The starting design was a 126-residue nanobody, modelled with its binding loops lying across the strands and adjoining loops of a TonB C-terminal domain-containing protein from Flavobacterium.

Target: MKKLIALLLLFYATGAFSQSVATDVDNTIYDISVLDVKPSFSEGQEKLNFYINENGFAAQPKEKRNAKCFALFVVEKDGSLTDIKILGKSKVDARKSEGLIAMLQSLPKWNPGKRNGQQVRVLYVLPLGN

Starting nanobody: EVQLVESGGGLVQPGGSLRLSCAASGRTSDIFAMAWFRQAPGQEREFVAGIVVVTGITLYADSVRGRFTNSRDNSKNTLYLQMNSLRAEDTAVYYCAAQVSPRISSLYDEEAYDYWGQGTLVTVSS

Here is the predicted structure of the unmutated complex.
Amino acid sequence: MKKLIALLLLFYATGAFSQSVATDVDNTIYDISVLDVKPSFSEGQEKLNFYINENGFAAQPKEKRNAKCFALFVVEKDGSLTDIKILGKSKVDARKSEGLIAMLQSLPKWNPGKRNGQQVRVLYVLPLGN
Amino acid sequence: EVQLVESGGGLVQPGGSLRLSCAASGRTSDIFAMAWFRQAPGQEREFVAGIVVVTGITLYADSVRGRFTNSRDNSKNTLYLQMNSLRAEDTAVYYCAAQVSPRISSLYDEEAYDYWGQGTLVTVSS
């Protein structure tokens, strides 16, 4: 009786501690302005601009307020991209948008953003020209 | 034109909860992002929470993460801020803001927002 009760208490306490540690996952999405290290395309910005241009968009418009649309996505902790949208004030060509999304999904993983030494999920906004 | 009207401010004790609403009217289909900012007496206006309307992605200032929840009712064009575990430091005028020109480089920047409400006062005091 006493040995069984003590064993149950030890097992219960150990299980509770392990359970608490195992269930905490930070799913926060951060803004680029609060990062120590910003996410970046693993093959560099110039290569990314080339791929964007090949899909019928102008990369890096000279005036950000002159952007016609945006590529919006989450850069995940592992550098993969999720929730990719091509958004704009006016109608964006659906075929061009699908082509750009497919291209972005096919690229090598990005270098993830970091905050306080940890890889984090980041909202990434890429302004696109005409 | 977009018009924003905040409501739900008031007096609450520390540890209490409050829900703010921001009703958007006018050309609301053009809204790309919405946010809450706040300004305490003698302080600069600061970002609290933001949302990208089409994706539902939400962002929070560190000071409120885990305590405040930003959400939007698309059918009512209304942005909500659920504020839990309120502290004296949360006392401020809370402003709703909307971006209609897609130029999101940072939702934390008040200069990114085209339209602003008049604000609603939240007082956290015992």

All structures were computed, and each effect reflects a prediction model's rating of the interface, not a measurement. Numbering is sequential along each chain.

In CDR1, F32 lay against target L87. In CDR2, V54 met target L87, T55 met target K85, and I57 and L59 shared a hydrophobic patch around target I29 and L123. CDR3 reached target F70 and V125 and ran along the target loop from D31 to V34. In the framework, D62 formed a salt bridge with target R115, while binder R65 rested on target T28 and Y30.

The first step, L59W, ranked worse than the start. The CDR2 leucine had fitted against target I29, Y30 and L123, and with tryptophan the model could not place the nanobody reliably. The large indole may have been too bulky for this patch.

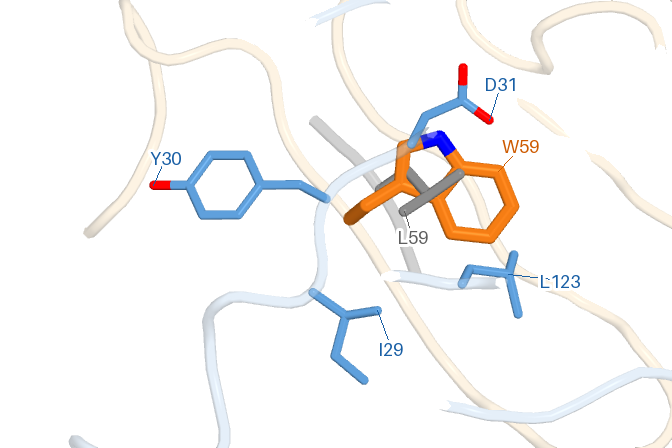
L59W beside target I29, Y30, D31 and L123, with the old side chain gray, the new one orange and target residues blue. Only one of the repeated predictions is pictured each time, with dashes for its possible hydrogen bonds; a bond that most other predictions lack is treated as absent in the text.

The double replacement I57R/P102N was expected to hurt. I57 had touched target I29, V74 and L123, and P102 had leaned on target F70, but the variant had no dependable pose. Polar groups probably suited these nonpolar surfaces poorly, though neither replacement could be blamed alone.

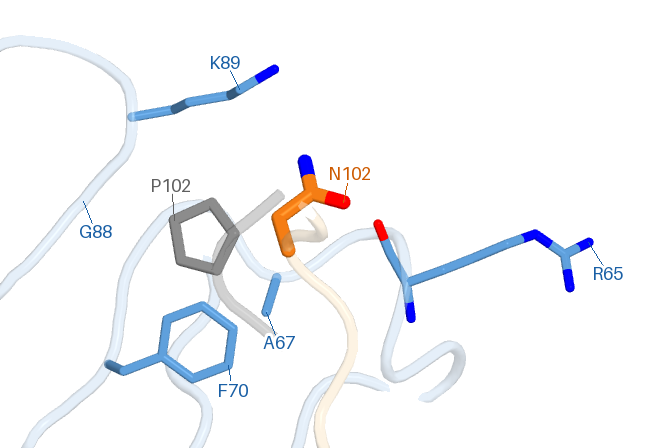
P102N, with the variant laid onto the earlier design's pose, near target R65, A67, F70, G88 and K89.

T58K, in CDR2, ranked about level with the start and was not kept. Threonine and lysine alike only grazed target I29, suggesting that this side chain contributed little. The neighbouring L59 lost its contact with target Y30 at no evident cost.

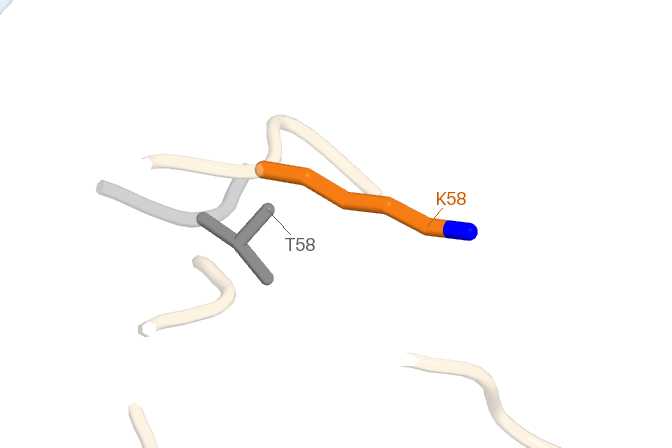
T58K, with no target residue near enough to be drawn.

With L107F, in CDR3, the design scored far above the start and became the running best. The backbone hydrogen bond to target D31 survived, and the ring added contacts with target L123 and V125. Phenylalanine appeared to reach a hydrophobic strand surface that leucine had left uncovered, burying it without disturbing the main-chain anchor.

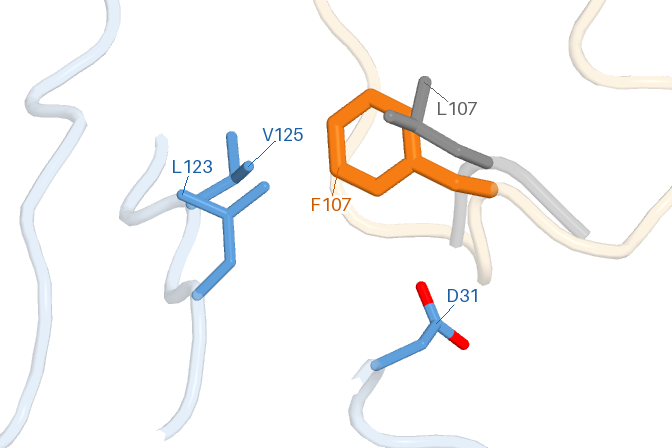
L107F with target D31, L123 and V125.

I57V, made on the L107F design, was expected to reduce affinity. Both side chains touched target I29 and L123, so a change of partners did not explain the result. Valine is one carbon smaller and may have filled the same space less snugly.

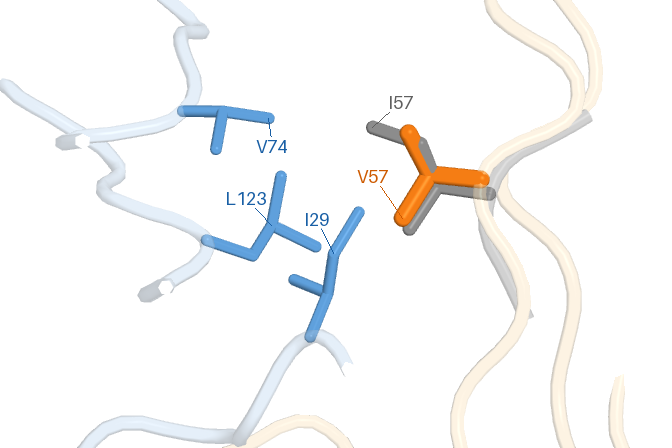
I57V among target I29, V74 and L123.

S106W left the nanobody far less likely to bind, by the model. The CDR3 serine had hydrogen-bonded to target D31 and S33, and no trustworthy arrangement emerged with tryptophan. Loss of the hydroxyl, crowding of the target loop, or both could account for this.

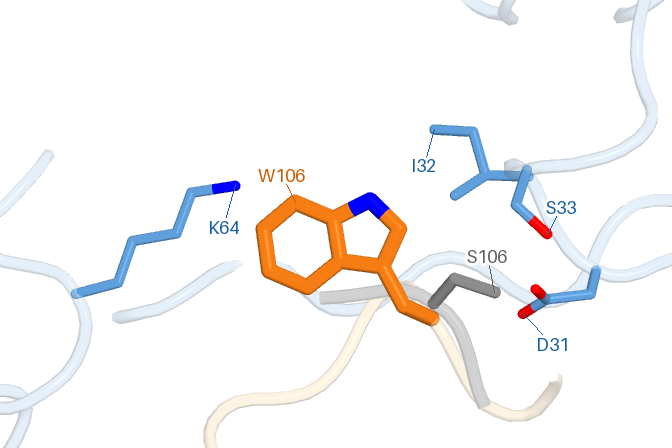
S106W near target D31, I32, S33 and K64.

The next step, I57Y, scored below the running best. Tyrosine retained target I29 and L123, reached V74 and D83, and hydrogen-bonded to that aspartate. These added contacts did not explain the decline. Together with the valine result, it suggested that isoleucine's size and shape mattered more than extra reach.

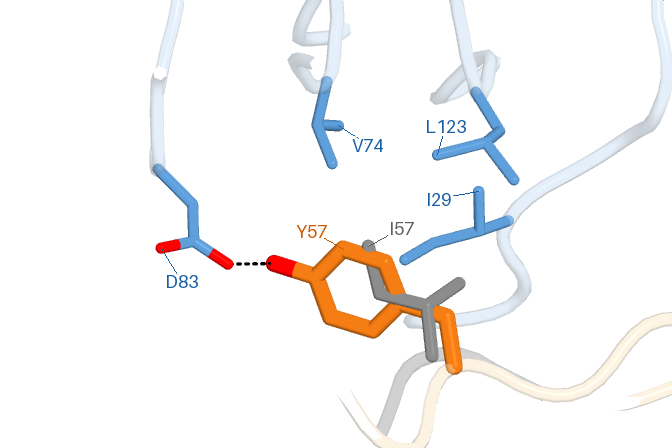
I57Y with target I29, V74, D83 and L123.

In CDR1, F32W ranked worse. The phenylalanine of the running best lay against target L72 and L87, whereas tryptophan kept only L87. The larger ring system may have been unable to settle against the leucines together.

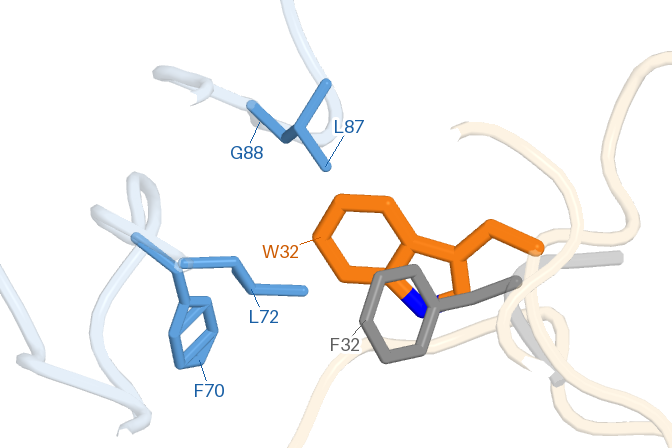
F32W beside target F70, L72, L87 and G88.

I104P was expected to enhance affinity greatly, and it joined L107F in the running best. The isoleucine had by then been touching target K64 and P127, while proline lay along target K62, E63 and K64. Proline restricts the backbone and may have held CDR3 in a favorable shape. The gain came even though binder R103 now sat near the like-charged target R65.

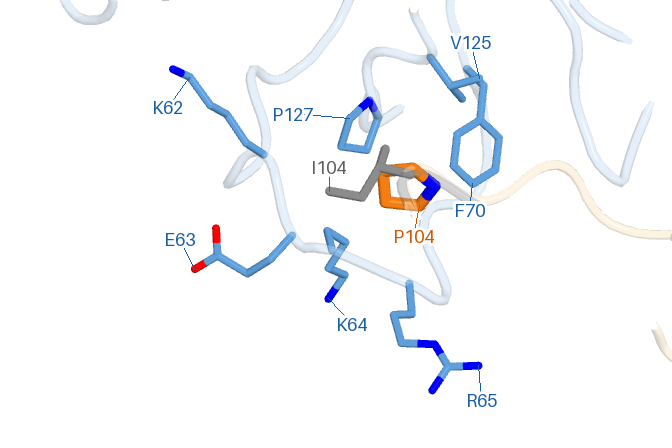
I104P with target K62, E63, K64, R65, F70, V125 and P127.

S106A scored below this new running best. Alanine gave up the hydrogen bonds to target D31 and S33 and only brushed D31 and I32, and a new contact between binder P104 and target P127 did not compensate. Since alanine adds no bulk, the serine hydroxyl itself seemed to matter.

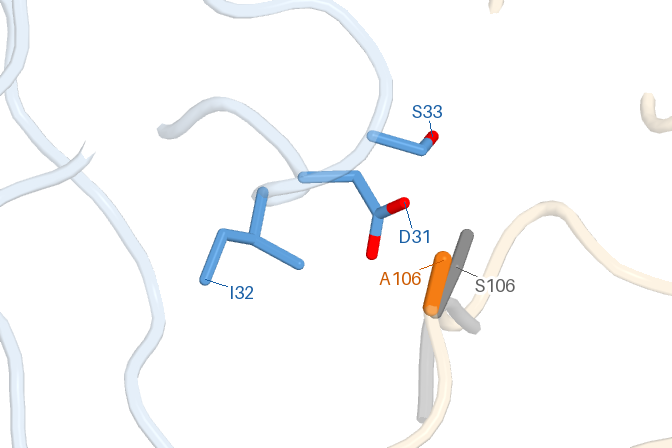
S106A next to target D31, I32 and S33.

L59H was expected to hurt badly. Leucine had rested on target I29 and Y30, and the histidine variant could not be positioned with confidence. As tryptophan had also fared poorly here, the patch seemed to prefer an aliphatic side chain to either a bulky ring or a polar one.

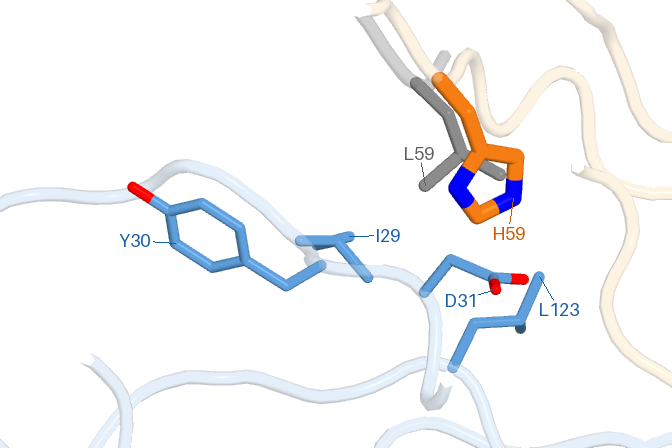
L59H near target I29, Y30, D31 and L123.

The pair F32L/F107W ranked worse. L32 had no lasting hold on the target where phenylalanine had met L72 and L87, while W107 preserved the backbone bond to target D31 and the contacts with L123 and V125. The loss at position 32 was a plausible cause, but contacts also shifted elsewhere, and neither replacement was tested alone.

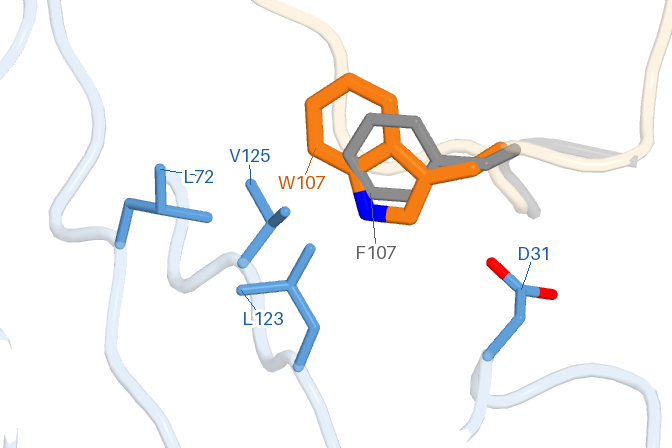
F107W with target D31, L72, L123 and V125.

S101T made little difference to the ranking, and serine stayed. Neither residue at this CDR3 position engaged the target consistently. Binder L59 gained contact with target L123, and binder P104 with target P127, without apparent benefit.

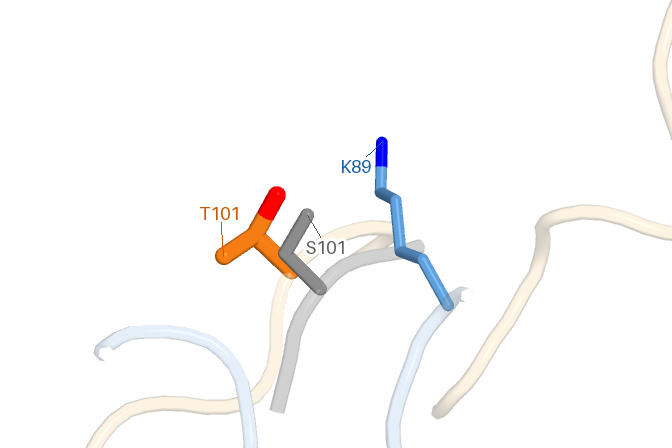
S101T and target K89.

By the model, L59A/Y108H was far less likely to bind. L59 had covered target I29 and Y30, Y108 had lain on target D31 and V34, and the variant's placement was uncertain. Both replacements reduced nonpolar surface, which may have loosened CDR2 and CDR3 at once, but their shares could not be separated.

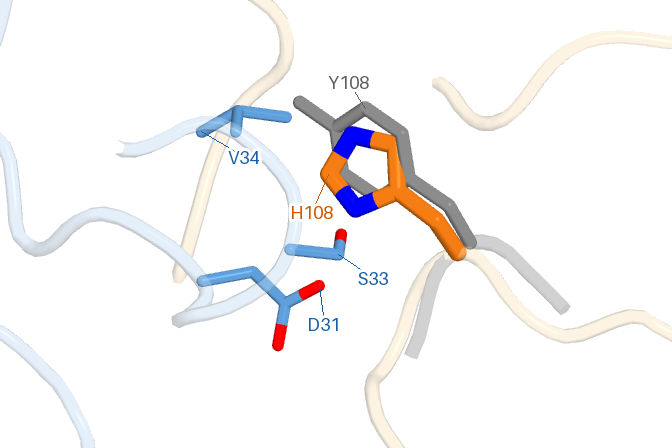
Y108H beside target D31, S33 and V34.

R103N scored about the same as the running best and was not carried forward. It removed the positive charge near target R65, leaving an asparagine that only skimmed that residue and target V125. The apparent repulsion had probably cost little, perhaps because water screened it.

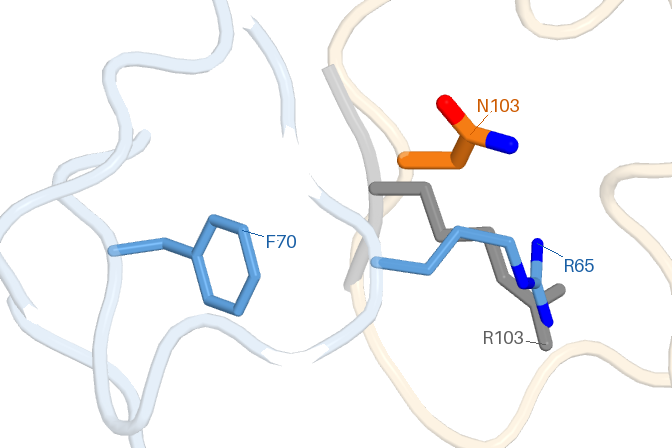
R103N with target R65 and F70.

S101E was expected neither to help nor to hurt, and it was set aside. Where serine had lacked a regular partner, glutamate made glancing contact with target K89 but formed no salt bridge. An opposite charge nearby was apparently not enough, and the accompanying shifts around binder R103 and P104 brought no net gain.

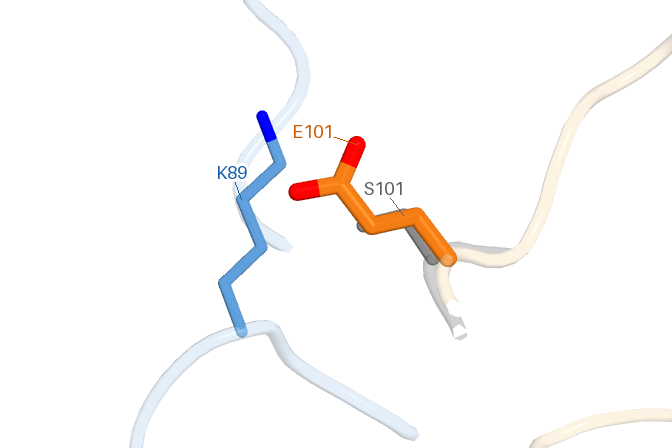
S101E and target K89.

P102V/Y108F ranked better and became the running best. Valine still met target F70, and phenylalanine still lay on target D31 and V34, so the tyrosine hydroxyl seemed dispensable. The differences appeared elsewhere. Binder P104 left target E63 and K64 for V125 and P127, binder L59 regained target L123, and binder R103 was no longer close to target R65. CDR3 may have settled onto more hydrophobic surface, although neither replacement could be credited separately.

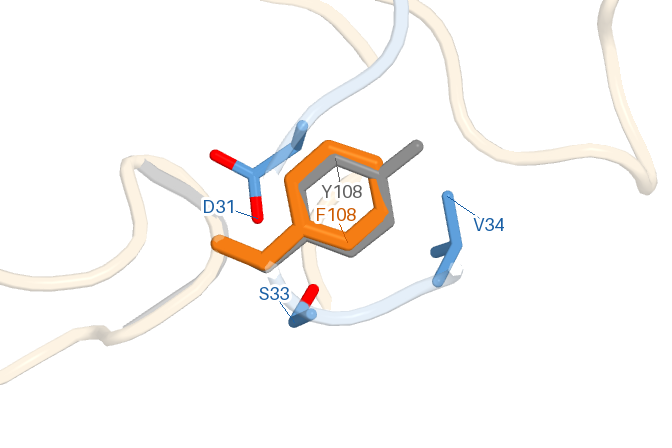
Y108F near target D31, S33 and V34.

E110K left the ranking essentially unchanged and was not adopted. Neither glutamate nor lysine at this CDR3 position made persistent contact with the target, which probably explained why reversing the charge mattered so little.

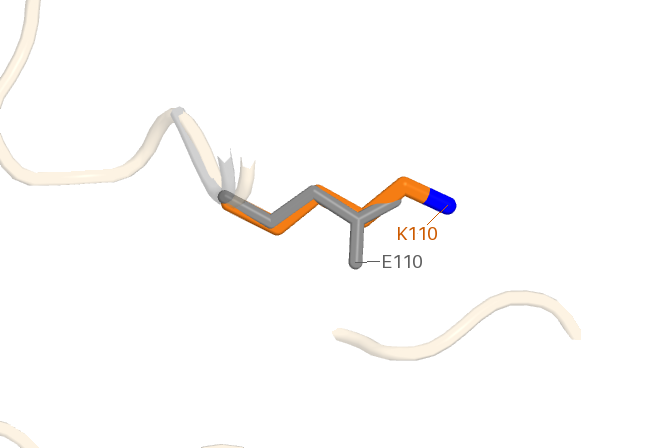
E110K, with no target residue close enough to show.

The best design overall was P102V/I104P/L107F/Y108F. It ranked far better than the start, and its interface was predicted with confidence.

Final nanobody: EVQLVESGGGLVQPGGSLRLSCAASGRTSDIFAMAWFRQAPGQEREFVAGIVVVTGITLYADSVRGRFTNSRDNSKNTLYLQMNSLRAEDTAVYYCAAQVSVRPSSFFDEEAYDYWGQGTLVTVSS

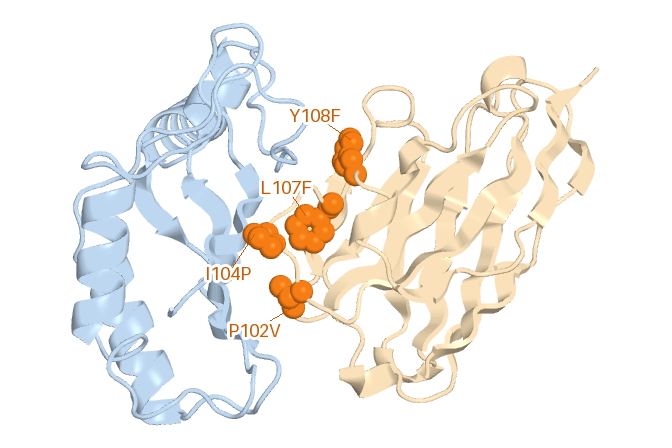
The whole final complex, with the target pale blue, the binder pale orange and the side chains that differ from the start as orange spheres.

Against this target, the predictions favored well-fitted nonpolar side chains on the strand face, together with hydrogen bonds to the loop around target D31. In CDR3, that meant phenylalanine at 107 to cover target L123 and V125 while its backbone held D31, serine at 106 to bond with target D31 and S33, and proline at 104, which ended against target F70, V125 and P127. Valine at 102 and phenylalanine at 108 were favored as a pair. In CDR2, medium-sized aliphatic residues, isoleucine at 57 and leucine at 59, best suited target I29 and L123, and in CDR1 phenylalanine at 32 spanned target L72 and L87. The salt bridge from binder D62 to target R115 remained in the final design, but its worth was never tested.

The predictions argued against tryptophan or histidine at binder position 59, valine or tyrosine at 57, a larger ring at 32, and giving up the small hydroxyl-bearing side chain at 106. They offered no reward for the replacements at 58, 101, 103 and 110, where side chains had little hold on the target and even a change of charge left the ranking about where it was.